Biochemist: Which surface of the bacterial amidase AmpD does this minibinder cover? Here are the sequences.

Target: MQTTLRLDPESGWMQGIEHIASSNYNQRPSDEVSLLILHNISLPPGQFGTGMVDALFTNQLPAEQHPYFQEIKTLRVSAHFLIERDGKIKQYVSCHNRAWHAGISSFHGRENCNDYSIGIELEGTDWTPYTNEQYQQLRRLIKEIKKHFPLITDSRICGHSDVAPGRKTDPGPTFDWKRIR

Starting binder: MKIYKAYGVGATPEPNDLGDNSVKFVLNKKAFKNDKEVKKTQKKILKIMQEYDPISYSLTNRYELPSEESLIKLFDELKSKFPKEILDLTEYGE

Backbone model:
């Protein structure tokens, strides 16, 4: 992926990537965007490159195709971005809007992390190493995000497991934090 | 301290009985001094689980094992290594 990543500061949409608008968002309670949360996801479990994450975030999951899809078909969730195994970046929600990714969460004593965070999904599992392409593109994406949201400092980039310890495990023990710091 | 899990009672053919050989972990944060210790324990659990070839169902916070036998062996190992105050593996199989 060789195009320049450029966030449009008015719209909150990243130029140079695919946009797949999700309806699973609402307005942030303030303009603050000060936290970045990394996740992993694979749909069906352990499978990649299926288009099913797009389907989940747009409420189009084909529930008949997998028992897990039947289990989660009523979930109303989203993230701002997804980075697929080959490094392709997709965006589902404007960075100015509140995506539904963190759930019950807390960061340094402040709850409701969706209110003030950007969520990035990495296609992966807790035990599958992330690809070099994913790390390269994640670094490019974080750099552009930090340029436009300077309250997101290095100490405010964390995993879902950091804001929901004990209940969430992603991005998992295979994520190499040194490759993005 | 409460941990909720789903425990499969074998290979049932029910199409809507997803994850019969499944376990779900929520660590009791009150049993730990801080979030760092919670995450350290969670990491140990994940490392143990890895040896049982689990499939992670991350959106529902559960893990599926290849068989009931594997799940029972995992439960036995986790019970031997963690106190109930931290990790209660009580099956609620309701």
């Amino acid at each position: 992926m060789q195009t320049t990543l450029r966030l449009d500061p008015e719209s909150g949409w990243m130029q140079g990537i695919e946009h797949i608008a999700s309806s699973n968002y609402n307005q942030r309670p303030s303009d603050e965007v000060s936290l970045l949360i990394l996740h992993n996801i694979s749909l069906p479990p352990g499978q990649f490159g299926t288009g099913m994450v797009d389907a989940l975030f747009t409420n189009q999951l084909p529930a008949e195709q997998h028992p897990y899809f039947q289990e989660i078909k009523t979930l109303r969730v989203s993230a701002h971005f997804l980075i697929e195994r080959d490094g392709k970046i997709k965006q589902y929600v404007s960075c100015h809007n509140r995506a539904w990714h963190a759930g019950i969460s807390s960061f340094h004593g402040r709850e409701n992390c969706n209110d003030y965070s950007i969520g990035i999904e990495l296609e992966g599992t807790d035990w599958t190493p992330y690809t070099n392409e994913q790390y390269q593109q994640l670094r490019r994406l974080i750099k552009e995000i930090k340029k436009h949201f300077p309250l997101i400092t290095d100490s405010r980039i964390c995993g879902h497991s950091d804001v929901a310890p004990g209940r969430k495990t992603d991005p998992g023990p295979t994520f190499d934090w040194k490759r993005i710091r | 301290m409460k941990i909720y899990k789903a425990y499969g009672v074998g290979a049932t053919p029910e199409p809507n009985d997803l994850g019969d050989n499944s376990v779900k972990f929520v660590l009791n944060k009150k049993a730990f001094k801080n979030d760092k210790e919670v995450k350290k324990t969670q990491k140990k659990i994940l490392k143990i689980m890895q040896e049982y070839d689990p499939i992670s169902y991350s959106l529902t916070n559960r893990y599926e094992l290849p068989s009931e036998e594997s799940l029972i062996k995992l439960f036995d190992e986790l019970k031997s290594k963690f106190p109930k105050e931290i990790l209660d593996l009580t099956e609620y199989g309701e």

Structural biologist: Mostly loops. The binder's first helix lies against the target's Pro165 and Trp127, its second strand makes a backbone hydrogen bond with target Gly166, and binder residues 55 to 63 reach across to the target's helical Tyr68 and Glu71. All structures and outcomes here are computed rather than measured, so real binding may differ.

Biochemist: What does Leu46→Phe + Pro54→Gly do to the binder?

Structural biologist: Leu46, in the first helix, rests on the target's Trp127, Thr169 and Pro173, and loop residue Pro54 meets the same tryptophan. The mutant ranks worse than its parent, the best design so far. Phe46 still packs but loses a backbone hydrogen bond to the tryptophan, while Gly54 loses contact and may loosen the loop. Either could be responsible.

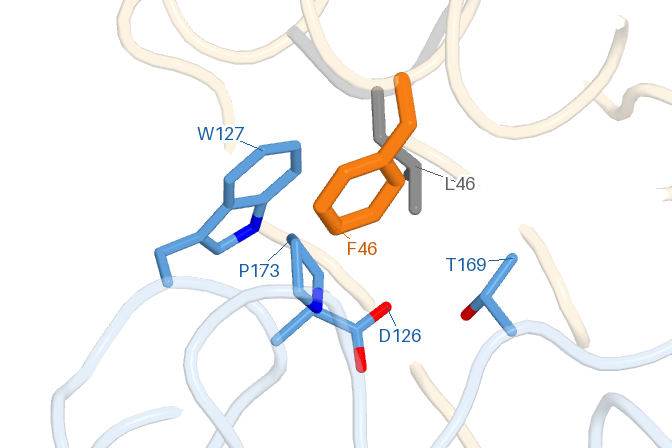
Leu46→Phe, with the old side chain gray, the new one orange, and target Asp126, Trp127, Thr169 and Pro173 blue. Each close-up shows one of several predicted models, with close polar atoms joined by dashes; the text counts only contacts that most of the models share.

Biochemist: And Ser56→Gln + Glu68→Lys?

Structural biologist: Ser56, in the third strand, only grazes target Pro45 and Trp127, and Glu68, in the second helix, has no steady contact. Predicted affinity rises, making this the parent. Gln56 packs against target Asp126 and hydrogen-bonds to its backbone and side chain. Its longer reach is the likely reason, though Lys68 may contribute from outside the interface.

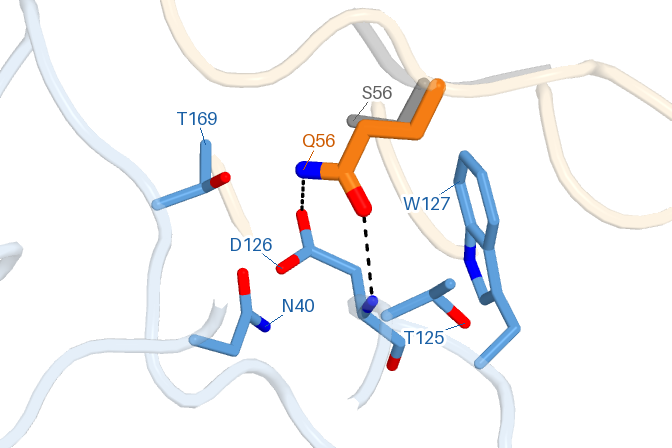
Ser56→Gln beside target Thr125, Asp126 and Trp127.

Biochemist: What about Met1→Lys + Leu71→Ala?

Structural biologist: Neither the binder's N-terminal Met1 nor its second-helix Leu71 steadily touches AmpD. Computed binding is about the same, so the parent stays. The replacements make no lasting contact either.

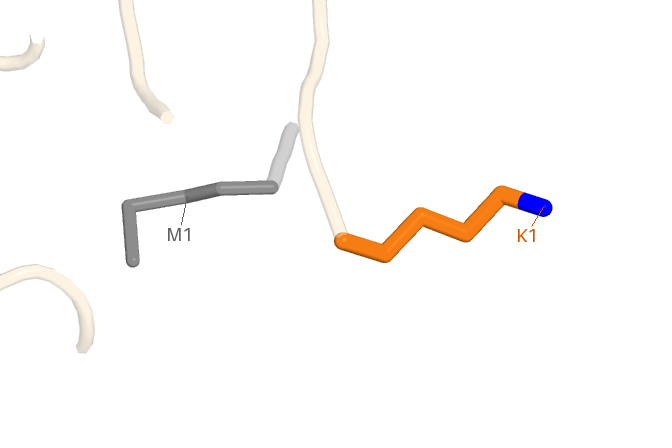
Met1→Lys, with no target residue close enough to draw.

Biochemist: How does Val26→Ile + Leu46→Met fare?

Structural biologist: Val26, in the second strand, brushes target Gly166, and Leu46 sits on target Trp127. The predicted effect is neutral. Ile26 remains marginal, while Met46 packs against the target's Asp126, Trp127 and Thr169. Flexible, nonpolar methionine seems an adequate stand-in for leucine, but the parent is retained.

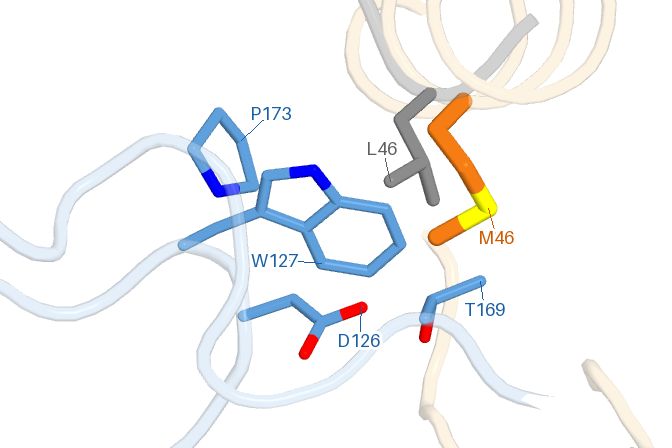
Leu46→Met among target Asp126, Trp127, Thr169 and Pro173.

Biochemist: And Ser58→Pro + Tyr63→Phe?

Structural biologist: The loop backbone at Ser58 hydrogen-bonds to target Lys168, while Tyr63, in the fourth strand, lies against target Trp127 and bonds to Thr169 there. Computed binding goes down sharply. The binder shifts and both bonds disappear, with Pro58 settling against the target's Ile41, Pro45 and Tyr68. Proline restricts the backbone and phenylalanine lacks the hydroxyl, so either could upset this polar network.

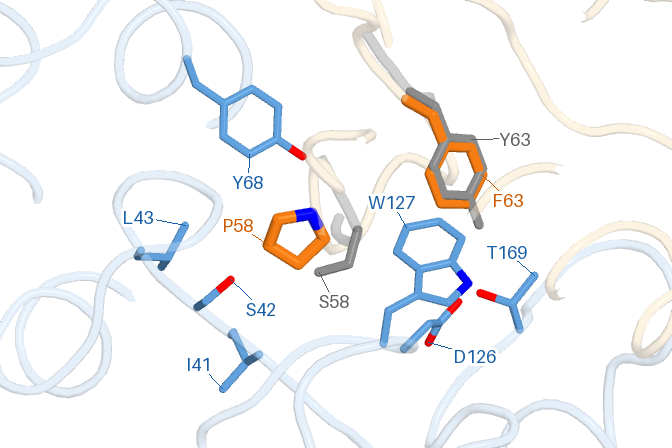
Ser58→Pro + Tyr63→Phe with target Ile41, Tyr68, Trp127 and Thr169.

Biochemist: What happens with Val38→Ala + Gln50→Arg?

Structural biologist: Both sit in the first helix, Val38 against target Pro165 and Gln50 against target Trp127. The pair is expected to hurt. Arg50 still meets the tryptophan, but alanine appears too short to reach the proline. That lost packing may matter, although contacts also rearrange elsewhere.

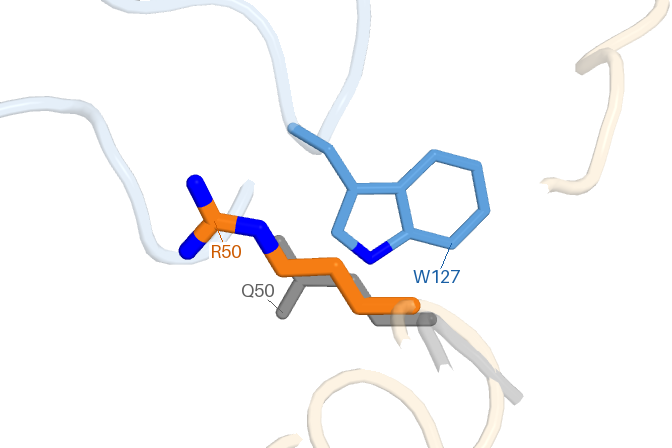
Gln50→Arg beside target Trp127.

Biochemist: And Ile55→Ser + Thr60→Lys?

Structural biologist: Ile55, in the third strand, lightly touches target Pro45, and loop residue Thr60 leans on target Glu71. The mutant ranks far worse and cannot be placed reliably on AmpD. Lysine near a glutamate looks attractive on paper, but there are no trustworthy contacts to show what either substitution does.

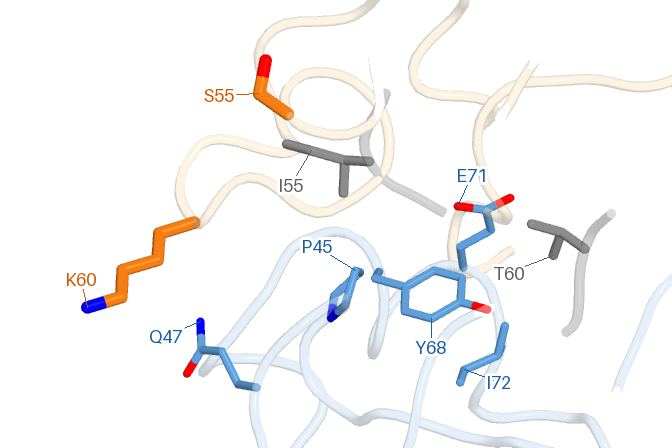
Ile55→Ser + Thr60→Lys overlaid on the parent's pose, near target Pro45, Tyr68 and Glu71.

Biochemist: What about Leu59→Ile + Thr60→Asn?

Structural biologist: Leu59 nestles among the target's Tyr68, Ile72 and Leu75, next to Thr60 on target Glu71. Predicted affinity holds level, and the parent stays. Ile59 moves to target Ile41 and Leu43, while Asn60 hydrogen-bonds to target Tyr68 and Glu71. This loop apparently trades one set of contacts for a comparable one.

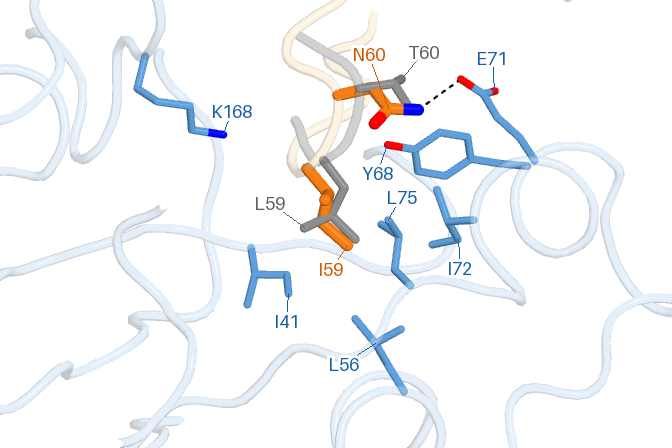
Leu59→Ile + Thr60→Asn with target Ile41, Tyr68, Glu71, Ile72 and Leu75.

Biochemist: And Phe25→Asn + Asp35→Phe?

Structural biologist: Phe25, in the second strand, skims target Gly166 and Arg167, and Asp35, in the first helix, rests on target Pro165. The predicted effect is strongly negative, with no dependable binding arrangement. Removing one aromatic ring might destabilize the binder, or adding the other might crowd the proline, but both are guesses.

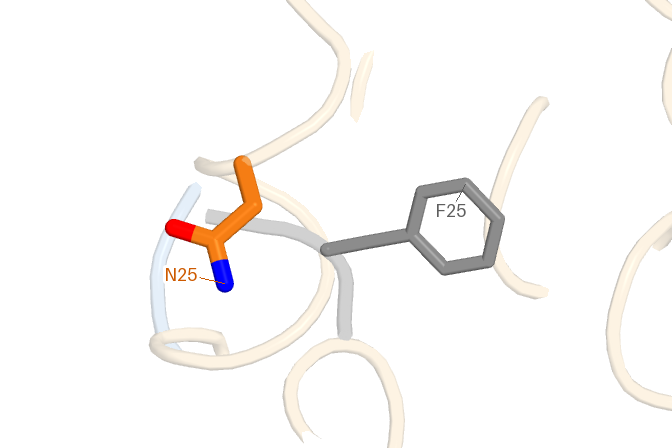
Phe25→Asn overlaid on the parent's pose, with no target residue near enough to show.

Biochemist: How about Met1→Lys + Thr90→Val?

Structural biologist: Neither Met1 nor Thr90, in the fifth strand, holds a target contact. Computed binding goes up, and this becomes the parent. The new residues also stay off the target, but binder Leu18 now packs against target Glu71. Valine suits strands and may steady the fold, and Lys1 appears earlier in a neutral pair, but the contacts do not settle the cause.

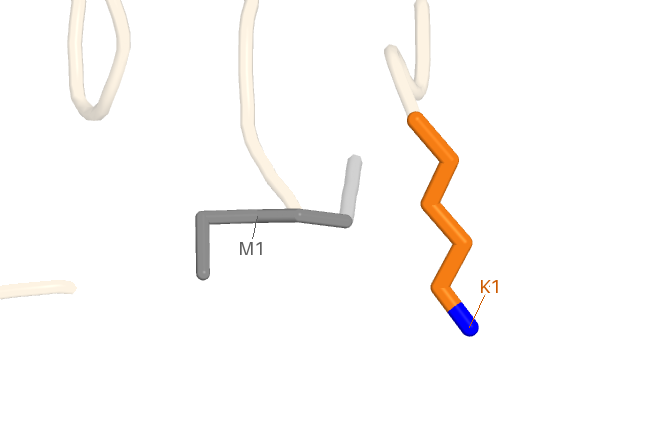
Met1→Lys with the old binder overlaid on the new pose and no target residue within drawing range.

Biochemist: What does Val38→Met + Gln50→Phe do?

Structural biologist: It replaces the first helix's contacts with target Pro165 and Trp127. Predicted affinity falls steeply, and no credible pose emerges. Bulkier side chains may keep the helix from seating, though neither can be singled out.

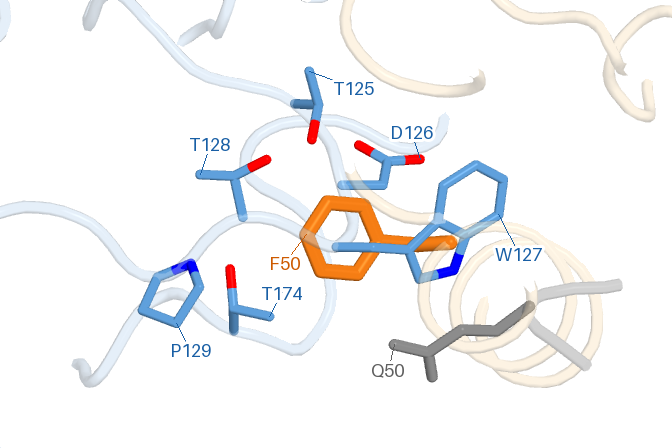
Gln50→Phe overlaid on the parent's pose, near target Asp126, Trp127 and Pro129.

Biochemist: And Asp35→Ile + Arg62→Asn?

Structural biologist: Asp35 touches target Pro165, and Arg62, in the fourth strand, forms a salt bridge with target Glu71. This is expected to hurt badly, leaving the binder's placement uncertain. Short, neutral asparagine cannot make that bridge, which is one plausible cause. Losing Asp35 is another, since both mutants that replace it fare very poorly.

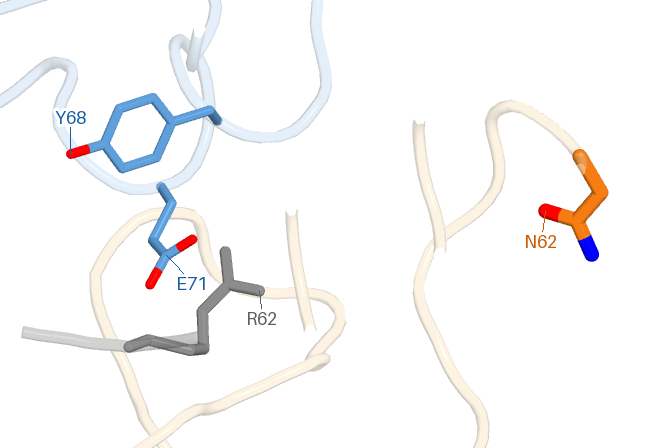
Arg62→Asn overlaid on the parent's pose, near target Tyr68 and Glu71.

Biochemist: What about Asp17→Ala + Leu71→Ala?

Structural biologist: The binder's Asp17, in a loop, and its Leu71 both lack steady target contacts. The mutant ranks better and becomes the parent. Ala17 just reaches target Glu71, while binder Ala71 stays off the interface. Removing a negative charge near that glutamate may ease repulsion, which acts without direct contact. Leu71→Ala also belongs to the earlier neutral pair, supporting that reading without proving it.

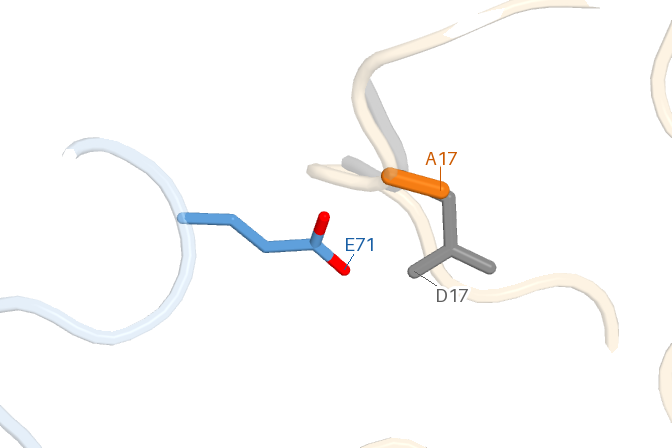
Asp17→Ala beside target Glu71.

Biochemist: And Ala17→Leu + Ala71→Leu?

Structural biologist: Ala17 grazes target Glu71, and binder Ala71 has no target partner. The predicted effect is negative. Leu17 packs against the glutamate, but binder Leu18 loses target Gln70, and binder Thr60 no longer packs against target Tyr68. A larger residue at 17 may displace its neighbors, though the restored Leu71 could act indirectly.

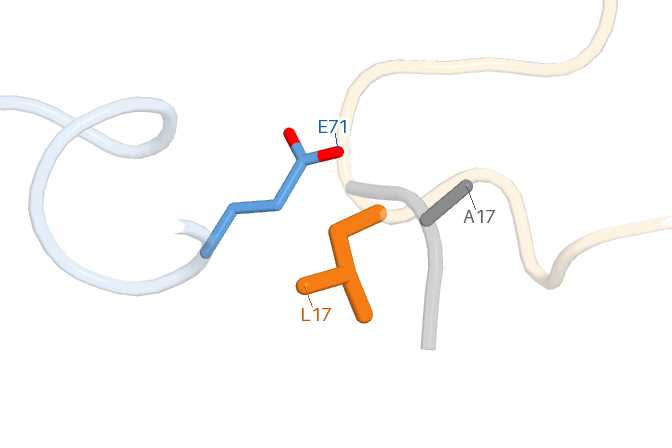
Ala17→Leu next to target Glu71.

Biochemist: How does Lys29→Val + Tyr63→Thr fare?

Structural biologist: Loop residue Lys29 has only a glancing contact with target Pro165, whereas Tyr63 lies against target Trp127. Computed binding drops a long way, with no reliable pose to inspect. Threonine probably cannot replace the ring's broad packing surface, but valine could also disturb the loop.

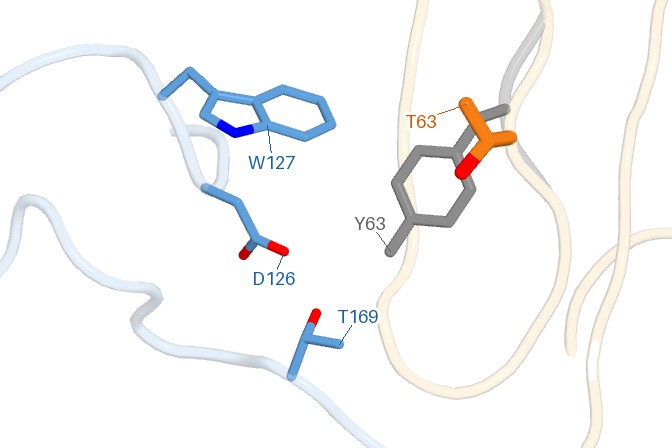
Tyr63→Thr overlaid on the parent's pose, near target Asp126, Trp127 and Thr169.

Biochemist: And Val38→Leu + Gln56→Asn?

Structural biologist: Val38 sits on target Pro165, and Gln56 bonds to the backbone and side chain of target Asp126. Predicted affinity falls. Asn56 keeps the backbone bond but loses the other, presumably because it is shorter. Leu38 adds contact with target Gly166 while binder Asp35 leaves the proline, so crowding may contribute too.

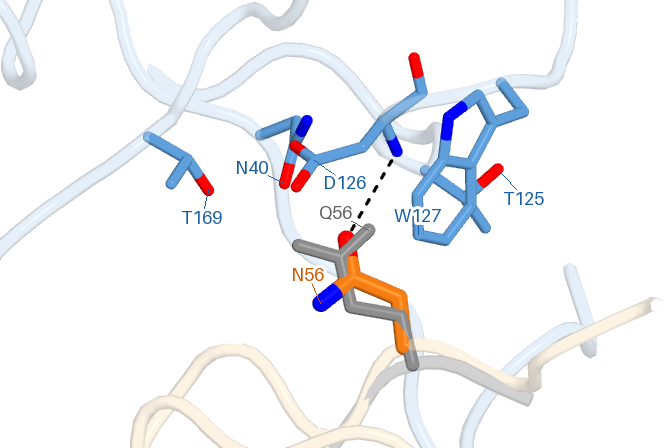
Gln56→Asn beside target Thr125, Asp126 and Trp127.

Biochemist: What about Lys1→Met + Gln50→Lys?

Structural biologist: Lys1 is off the interface, and Gln50 rests on target Trp127. The mutant ranks worse. Lys50 keeps that packing and Met1 gains none, while binder Leu18 loses target Gln70. These contacts offer no clear explanation.

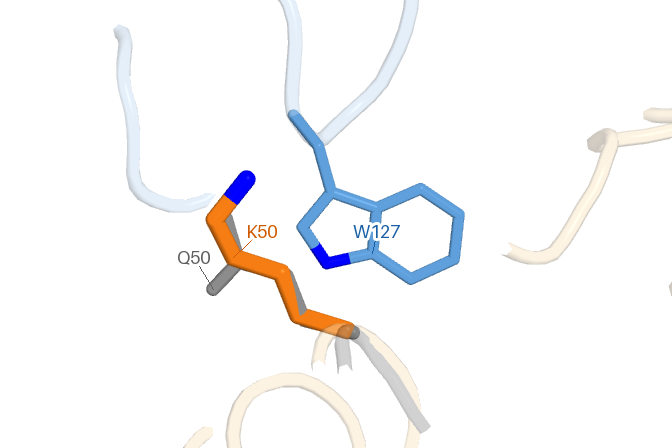
Gln50→Lys next to target Trp127.

Biochemist: Which design comes out best overall?

Structural biologist: The one carrying Met1→Lys + Asp17→Ala + Ser56→Gln + Glu68→Lys + Leu71→Ala + Thr90→Val. It ranks far better than the start, and its interface is confidently predicted.

Its sequence is: KKIYKAYGVGATPEPNALGDNSVKFVLNKKAFKNDKEVKKTQKKILKIMQEYDPIQYSLTNRYELPSKESAIKLFDELKSKFPKEILDLVEYGE

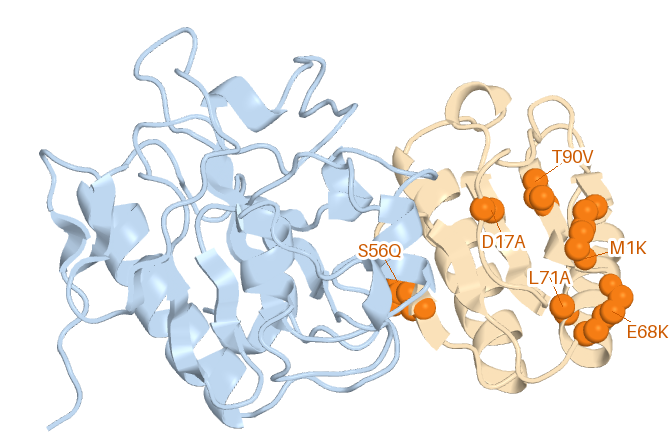
The final complex, with the target pale blue, the binder pale orange, and side chains that differ from the start as orange spheres.

Biochemist: So what does this target want from a binder?

Structural biologist: The predictions favor surrounding target Trp127 with binder Leu46, Met49, Gln50, Pro54 and Tyr63, with methionine apparently tolerated at 46. They favor glutamine at 56, long enough to engage both the backbone and side chain of target Asp126. Compact Val38 and Asp35 cover target Pro165, while binder Leu27 and Gln42 hydrogen-bond to that loop's backbone, and Ser58 and Asn61 to target Lys168. Nonpolar Tyr57 and Leu59 cover the region around target Tyr68.

The acidic patches appear to suit positive partners, with binder Lys39 at target Asp162 and binder Arg62 at target Glu71, plus a small, uncharged residue at binder position 17.

Since the substitutions come in pairs, individual warnings are tentative. On the binder, the predictions argue against resizing Val38, replacing Asp35 or Gln50, shortening Gln56, losing Arg62's charge or Tyr63's ring and hydroxyl, and introducing Phe46, Gly54, Ser55, Pro58 or Lys60.